# Antibody Fv variants against a PIN domain-containing protein

Target, a PIN domain-containing protein: MFLADTNIFLEILLKQDKGEDCKKFLNDNIGNIRITDFSLHSIGVILFKHDKQDIFQKFVEDAMPNTKFLSLPVDLYREVVNARKSLNLDFDDAYQYSIAKHYSLKVVTMDRDFEGIKDVDILFL

Starting Fv, heavy (HC) and light (LC) chains, each numbered sequentially: VH: EVQLVESGGGLVQPGGSLRLSCAASGFTFDDYVMHWVRQAPGKGLEWVASIIPKLGSTSYADSVKGRFTISADTSKNTAYLQMNSLRAEDTAVYYCARGDKDPDSLLFPFQTYIEYWGQGTLVTVSS VL: DIQMTQSPSSLSASVGDRVTITCRASQSISKYLAWYQQKPGKAPKLLIYSADKLQSGVPSRFSGSRSGTDFTLTISSLQPEDFATYYCQQYLSKYLTFGQGTKVEIK

Co-folded model of the target and the binder:
Amino acid sequence: MFLADTNIFLEILLKQDKGEDCKKFLNDNIGNIRITDFSLHSIGVILFKHDKQDIFQKFVEDAMPNTKFLSLPVDLYREVVNARKSLNLDFDDAYQYSIAKHYSLKVVTMDRDFEGIKDVDILFL
Amino acid sequence: EVQLVESGGGLVQPGGSLRLSCAASGFTFDDYVMHWVRQAPGKGLEWVASIIPKLGSTSYADSVKGRFTISADTSKNTAYLQMNSLRAEDTAVYYCARGDKDPDSLLFPFQTYIEYWGQGTLVTVSS
Amino acid sequence: DIQMTQSPSSLSASVGDRVTITCRASQSISKYLAWYQQKPGKAPKLLIYSADKLQSGVPSRFSGSRSGTDFTLTISSLQPEDFATYYCQQYLSKYLTFGQGTKVEIK
């Protein structure tokens, strides 16, 4: 079971260099992909900023039936703070880490800030 | 001109094996998804298997999973369906089909509609 | 599995009639739905993709529409060459599914 970090989707949606690698990962692991509410919101903010709201609508339509959306239970937001303090992660990374830890998920990401994390499995693309 | 030519159909006993081939021409083979779709006599269409040759990704209907293997040889522009442990209910016309990516699909290369179909090859599984 | 329920299973109509065929998905499939026409002994032919987009070379009397999970194929004025079996097919998921078909017969 994988938690796909925000940058996996953005690489595809913004047509970046690793877009094809990210598509391959999603296709090979269909049915086992999770996305957080945080990632969905972040993608929305970025796409609206670039007047790409039509792309956001298509993304939600593609993602909803082929992924599972997760949120962090409110009681566990203290773990986001703990991750900041112990791992020096920014809020975005601490949230994704906390979700992955709570749901026992492997994080797939291109963000090297996850290097050195040992209690959650990380797959770099 | 896009062409899909199936071959390899025929009569086979239950438990037997056949290999179907789909020779493709008139397009860049790696840019598309290839499907096998079957139709039993007097029945509707049933999807069997798909391959994305560029990615090597495959998918199968539950009815054939573990018995059939789809593959592709990009150097020959050919898709294959290896059919093992054949049963009477596998009797059908087997169509090769080219899946075209939907223009609104952003994430998943398997989201394809079928513009081009072969003429089909008949597989009969009978004692 | 995404089930596609097609109705009616058959209908009889006269040349010039307006014909409507409905397909319902068991869950949201966005607009990833195609319609095919098949005549006896022939491979299927694509009519509509993306729920409402007419394939090149298909007569304009064919149209598709979507309301939620309900999809409709309409033939505005039936012609003699339109007597055939029609299938819907979802392609949202990695596992494609077809409707059971609708046979359109001469009255």
């Amino acid at each position: 079971m994988f938690l796909a970090d925000t940058n996996i989707f953005l690489e595809i949606l913004l047509k970046q260099d690793k877009g094809e690698d990210c598509k391959k990962f999603l296709n090979d692991n269909i049915g086992n992909i999770r996305i957080t509410d945080f990632s969905l919101h972040s993608i929305g903010v970025i796409l609206f900023k670039h007047d790409k709201q039509d792309i956001f609508q298509k993304f939600v339509e593609d993602a909803m039936p082929n992924t599972k959306f997760l949120s962090l239970p409110v009681d566990l937001y203290r773990e986001v703070v703990n991750a900041r303090k112990s791992l020096n992660l920014d809020f975005d990374d601490a949230y994704q880490y906390s979700i992955a830890k709570h749901y026992s998920l492997k994080v797939v990401t291109m963000d090297r800030d996850f290097e050195g994390i040992k209690d959650v499995d990380i797959l770099f693309l | 001109e896009v062409q899909l030519v199936e071959s390899g159909g025929g009569l086979v006993q239950p438990g037997g094996s056949l290999r179907l081939s789909c020779a493709a021409s008139g397009f860049t083979f790696d840019d598309y998804v290839m499907h096998w779709v079957r139709q039993a006599p007097g029945k509707g269409l049933e999807w069997v298997a798909s391959i994305i040759p560029k990615l090597g990704s495959t998918s199968y209907a539950d009815s054939v999973k573990g018995r059939f293997t789809i593959s592709a040889d990009t150097s020959k522009n050919t898709a294959y369906l290896q059919m093992n442990s054949l049963r009477a209910e596998d009797t059908a016309v087997y169509y090769c089909a080219r899946g075209d990516k939907d223009p609104d699909s952003l994430l998943f290369p398997f989201q394809t509609y079928i513009e081009y179909w072969g003429q089909g090859t008949l597989v009969t599984v009978s004692s | 599995d995404i089930q596609m329920t097609q109705s009616p299973s058959s209908l009889s109509a006269s040349v010039g009639d307006r014909v409507t065929i409905t397909c319902r998905a068991s869950q949201s499939i966005s607009k990833y739905l195609a319609w095919y026409q098949q005549k006896p002994g022939k491979a299927p032919k694509l009519l509509i993709y993306s729920a409402d987009k007419l394939q090149s070379g298909v007569p304009s009397r064919f149209s598709g529409s979507r309301s939620g999970t309900d999809f409709t194929l309409t033939i505005s004025s039936l012609q003699p060459e339109d007597f055939a079996t029609y299938y819907c097919q979802q392609y949202l998921s990695k596992y494609l599914t077809f409707g059971q078909g609708t046979k359109v017969e001469i009255k």

All structures and binding outcomes were computed rather than measured.

## CDR-H3 and CDR-L3

Introducing HC p.Leu106Tyr and LC p.Lys94His was predicted to leave binding about the same. In CDR-H3, Leu106 had packed against target Leu13, Ile55 and Lys58, whereas tyrosine only grazed the surface. In CDR-L3, His94 still met target Ile30 but lacked the lysine's hydrogen bond to the target Asn27 backbone. A new bond from the LC Leu92 backbone to target Asn66 may have compensated. The starting design remained the parent sequence.

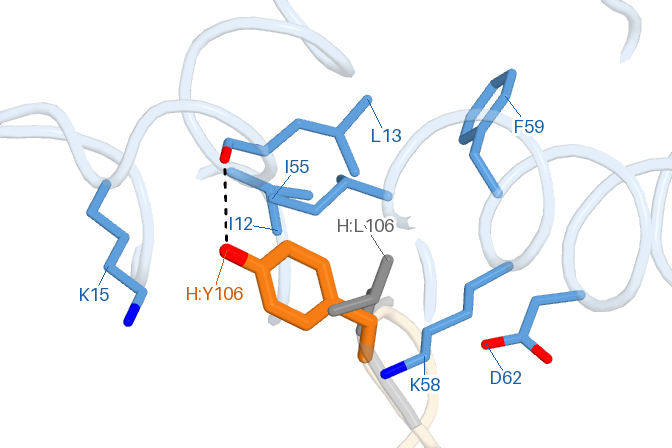
HC p.Leu106Tyr near target Leu13, Ile55 and Lys58, with the old side chain gray, the new one orange and target residues blue. Here and below, any dashes link polar atoms that lie close in one sampled model; some don't hold up in repeat predictions, and the text doesn't count them.

According to the model, HC p.Leu107Tyr likely diminished binding. Leucine had rested against target Phe9, Ile12, Phe59 and Asp62. Tyrosine reached Leu13 and Ala63 but lost Phe9, suggesting that a larger, hydroxyl-bearing ring fitted this mostly hydrophobic patch less well. The mutation was dropped.

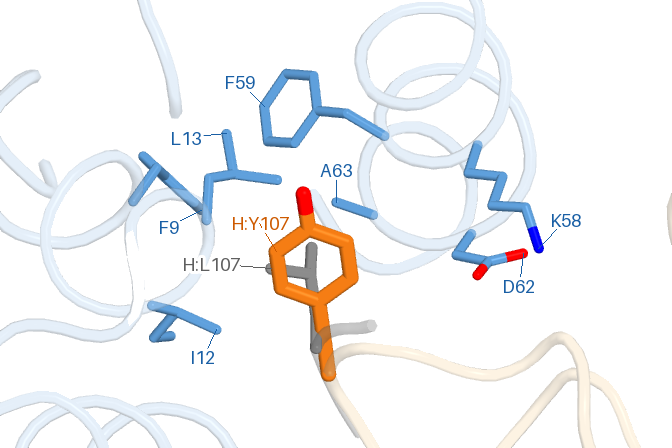
HC p.Leu107Tyr among target Phe9, Ile12, Leu13 and Phe59.

When the binder took on HC p.Pro103Asp, its predicted engagement was enhanced. Proline had made no stable contact, and aspartate only brushed target Lys58. In CDR-H2, however, Lys54 gained a salt bridge to target Glu20, and Leu55 packed against the same residue. Removing the rigid proline may have let the loops settle differently. This variant became the parent sequence.

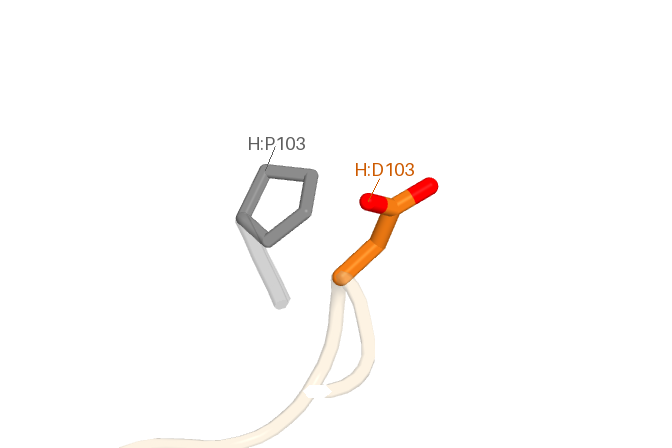
HC p.Pro103Asp, with no target residue close enough to draw.

The variant with HC p.Phe108Leu and LC p.Lys94Asn had far lower predicted affinity than the parent sequence. Phe108 had spanned target Leu26, Asn27, Ile30 and Asn66, of which the smaller leucine kept only Asn66. Asn94 packed on target Ile30 but lost the lysine's bond to the Asp28 backbone. Either mutation could have been responsible, and neither was kept.

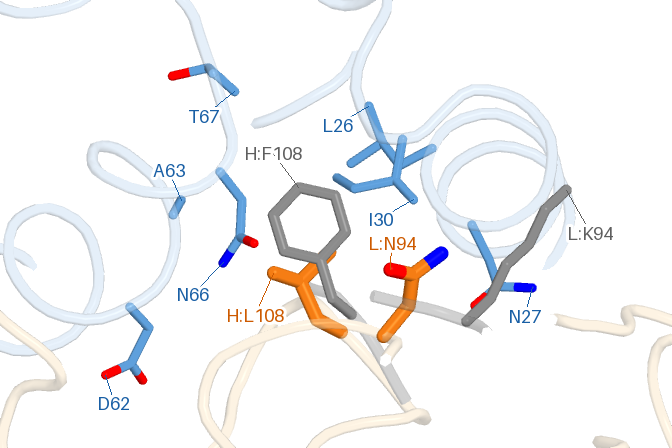
HC p.Phe108Leu and LC p.Lys94Asn with target Leu26, Asn27, Ile30 and Asn66.

## CDR-H2 and neighboring loops

Introducing HC p.Leu55Pro and LC p.Leu92Glu was predicted to weaken binding greatly. Leu55 had lain against target Glu20, Lys23 and Lys24, while Leu92 lightly touched target Ile30, Pro65 and Asn66. The variant could not be placed reliably on the target and was discarded. Proline may have distorted CDR-H2, or glutamate may have suited its uncharged neighbors poorly.

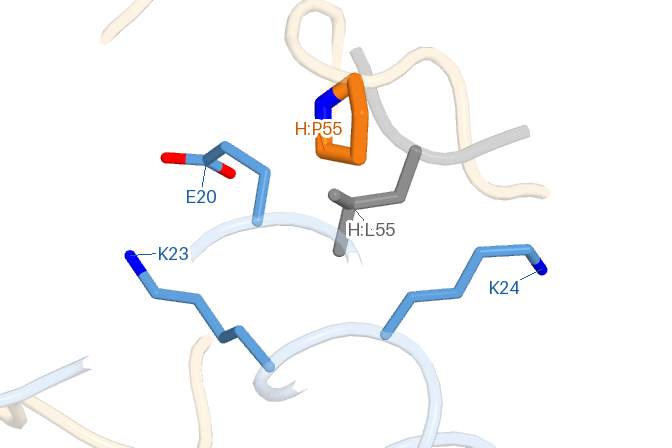
HC p.Leu55Pro beside target Glu20, Lys23 and Lys24.

The model indicated that HC p.Asp104Tyr likely reduced binding. Aspartate had packed against target Lys58, close to the like-charged Glu61. Tyrosine removed that repulsion but made only a backbone hydrogen bond to Lys58. Losing an acid near target lysines may have outweighed the relief. The parent sequence was retained.

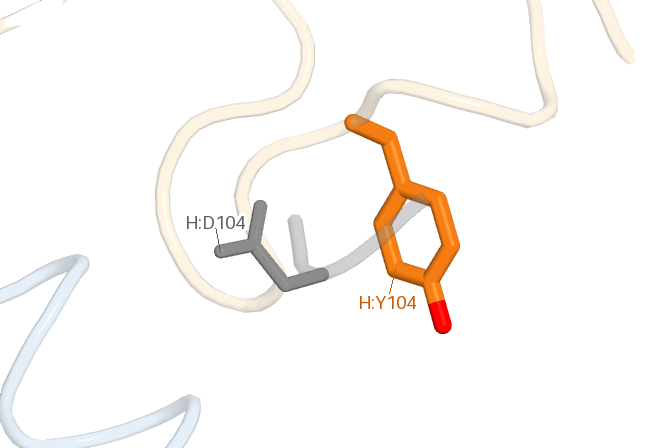
HC p.Asp104Tyr, with the earlier binder superposed on the new pose and no target residue close enough to draw.

With HC p.Ser57Phe and HC p.Phe108Val, predicted engagement was severely impaired. Ser57 in CDR-H2 had hydrogen-bonded to target Asp28, which a phenylalanine side chain cannot do, and valine offered much less surface for the patch under Phe108. No dependable pose emerged, so these explanations remained inferences. Both mutations were discarded.

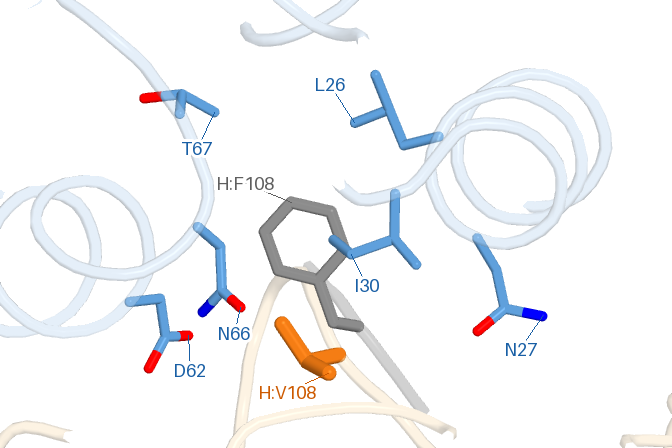
HC p.Phe108Val near target Leu26, Asn27, Ile30 and Asn66.

## CDR-H3 and CDR-L1

The variant with HC p.Gln111Arg and LC p.Ser30Tyr had higher predicted affinity than the parent sequence. In CDR-H3, arginine preserved the glutamine's hydrogen bond to target Asn66 and added a salt bridge and a hydrogen bond to Asp62, the latter to its backbone. Tyr30 in CDR-L1 packed on target Pro65, as serine had. The new charge pair offered a plausible explanation, although it was not tested alone. Both mutations were carried forward.

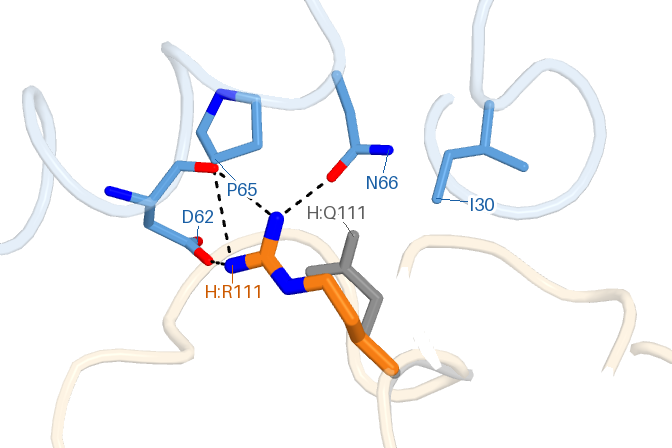
HC p.Gln111Arg with target Asp62, Pro65 and Asn66.

Introducing HC p.Leu107Tyr together with HC p.Phe108Tyr was predicted to weaken binding sharply. Tyr107 kept most of the leucine's hydrophobic contacts but lost target Ala63 and the backbone bonds to target Asn27 and Asp62. Tyr108 shifted from target Leu26, Asn27 and Thr67 toward Asp62 and Ala63, and CDR-H2 lost target Glu20. Two enlarged side chains may have displaced the loop. Neither was kept.

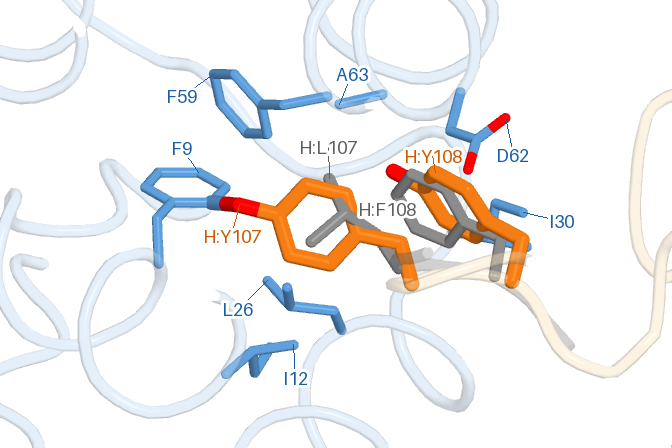
HC p.Leu107Tyr and HC p.Phe108Tyr near target Phe9, Ile12, Leu26, Ile30 and Phe59.

## CDR-H3 and the target lysines

By the model's estimate, HC p.Asp104Glu with HC p.Leu106Ser likely enhanced binding. Asp104 had sat near the like-charged target Glu61, whereas the longer glutamate formed a salt bridge with target Lys15. Ser106 gave up the leucine's contacts with target Leu13, Lys58 and Asp62. The backbones of HC residues 103, 104 and 106 now bonded to target Lys23, which also paired with HC Asp102. This polar network appeared to outweigh the lost packing, and the double variant became the parent sequence.

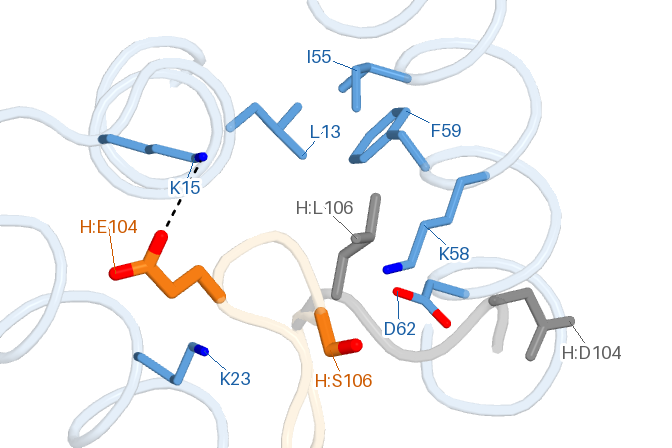
HC p.Leu106Ser and HC p.Asp104Glu with target Leu13, Lys15, Lys23 and Lys58.

When the binder took on HC p.Lys54Ser and HC p.Glu104Asp, predicted engagement was impaired. Lys54 had packed on target Glu20, which serine scarcely reached. Asp104 held neither target Lys15 nor Lys23, and HC Asp102 and Asp103 also lost Lys23. This suggested that glutamate's extra length mattered, though the Lys54 mutation may have contributed. The parent sequence was unchanged.

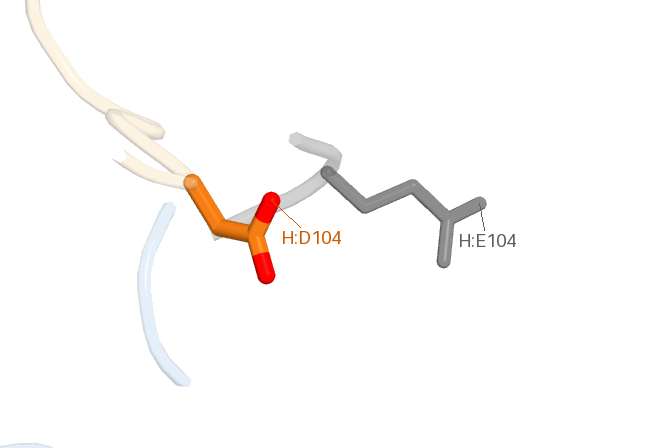
HC p.Glu104Asp, with the earlier binder superposed on the new pose and no target residue close enough to draw.

## The target loop around Asn66

The variant with HC p.Ser105Lys and HC p.Phe108Val had much lower predicted affinity and was discarded. In CDR-H3, Ser105 had only skimmed the target, and lysine packed on target Ile55. Val108 met target Asp62 in place of Leu26, Ile30, Asn66 and Thr67, while HC Leu107 lost target Leu26 and Ala63. The ring may therefore have helped seat its neighbor, although the mutations were not separated.

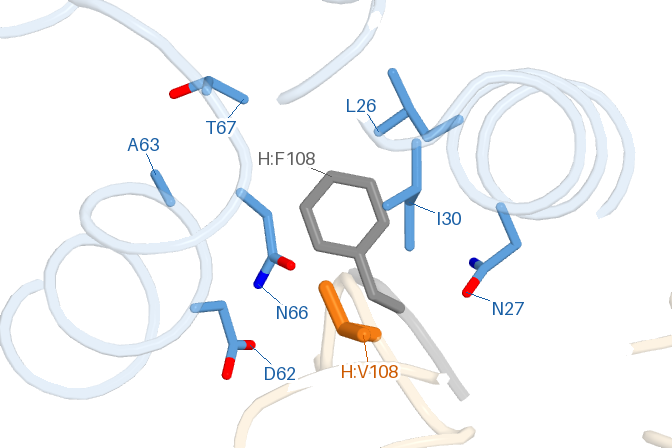
HC p.Phe108Val with target Leu26, Ile30, Asp62, Asn66 and Thr67.

Introducing HC p.Phe108Leu and LC p.Leu92Tyr was predicted to weaken binding substantially. Leu108 retained target Leu26 and Ile30 but lost Asn66 and Thr67, suggesting again that leucine was too small. Tyr92 hydrogen-bonded to target Asn66, as the Leu92 backbone had, while HC Arg111 stopped packing on target Asp62. Neither mutation was isolated or kept.

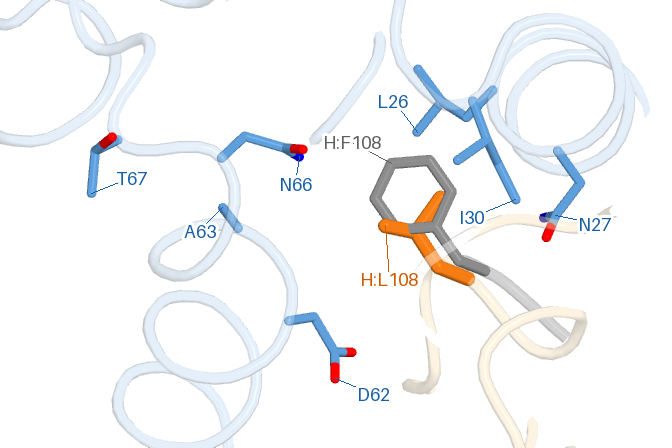
HC p.Phe108Leu near target Leu26, Ile30, Asn66 and Thr67.

According to the model, HC p.Ser57Gly with LC p.Ser93Ile likely diminished binding greatly. Glycine lost the serine's bond to target Asp28, and neighboring CDR-H2 residues lost target Glu20 and Asn27. In CDR-L3, both Ser93 and Ile93 only brushed the target near Asn66. Loosening of CDR-H2 thus seemed the likelier cause, but was unproven. The parent sequence was retained.

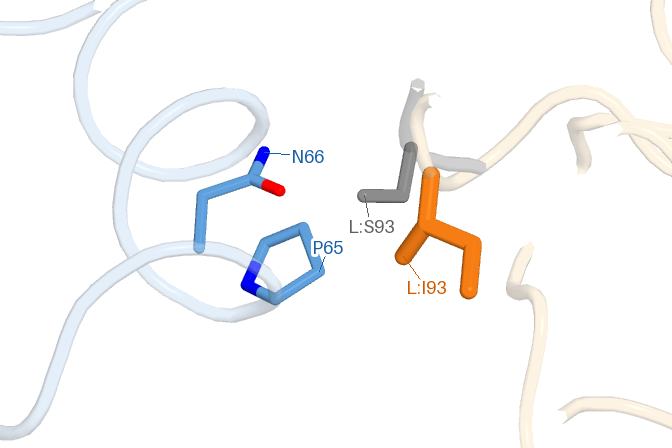
LC p.Ser93Ile near target Pro65 and Asn66, with the earlier binder superposed on the new pose.

## The complete interface

The best design carried HC p.Pro103Asp, p.Asp104Glu, p.Leu106Ser and p.Gln111Arg, plus LC p.Ser30Tyr. Its interface was modelled confidently, and its predicted binding was far better than the starting design's.

Final sequence: VH: EVQLVESGGGLVQPGGSLRLSCAASGFTFDDYVMHWVRQAPGKGLEWVASIIPKLGSTSYADSVKGRFTISADTSKNTAYLQMNSLRAEDTAVYYCARGDKDDESSLFPFRTYIEYWGQGTLVTVSS VL: DIQMTQSPSSLSASVGDRVTITCRASQSIYKYLAWYQQKPGKAPKLLIYSADKLQSGVPSRFSGSRSGTDFTLTISSLQPEDFATYYCQQYLSKYLTFGQGTKVEIK

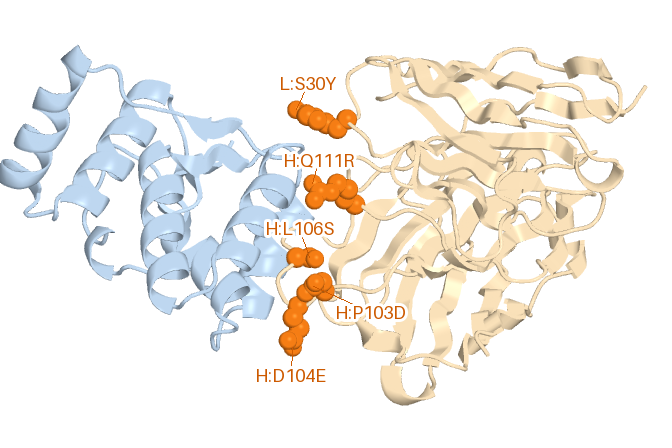
The final complex, with the target pale blue, the binder pale orange and side chains differing from the start as orange spheres.

The predictions favored a hydrophobic CDR-H3 center: HC Leu107 against target Phe9, Ile12, Leu26 and Phe59, and HC Phe108 across target Leu26, Ile30, Asn66 and Thr67. Around it they favored complementary charges, with HC Asp102, Asp103 and Glu104 facing target Lys23, Lys58 and Lys15, respectively, and HC Arg111 facing target Asp62. A small serine at HC 106 accompanied this arrangement.

At the edges, the favored design kept HC Lys54 and Leu55 on target Glu20, the HC Ser57 hydroxyl and LC Lys94 at target Asp28, and LC Tyr30 and Tyr32 on target Pro65. The predictions argued against tyrosine at HC 104 or 107. They also disfavored replacing HC Phe108 or Ser57, shortening HC Glu104 and placing proline at HC 55, although that evidence came only from paired mutations.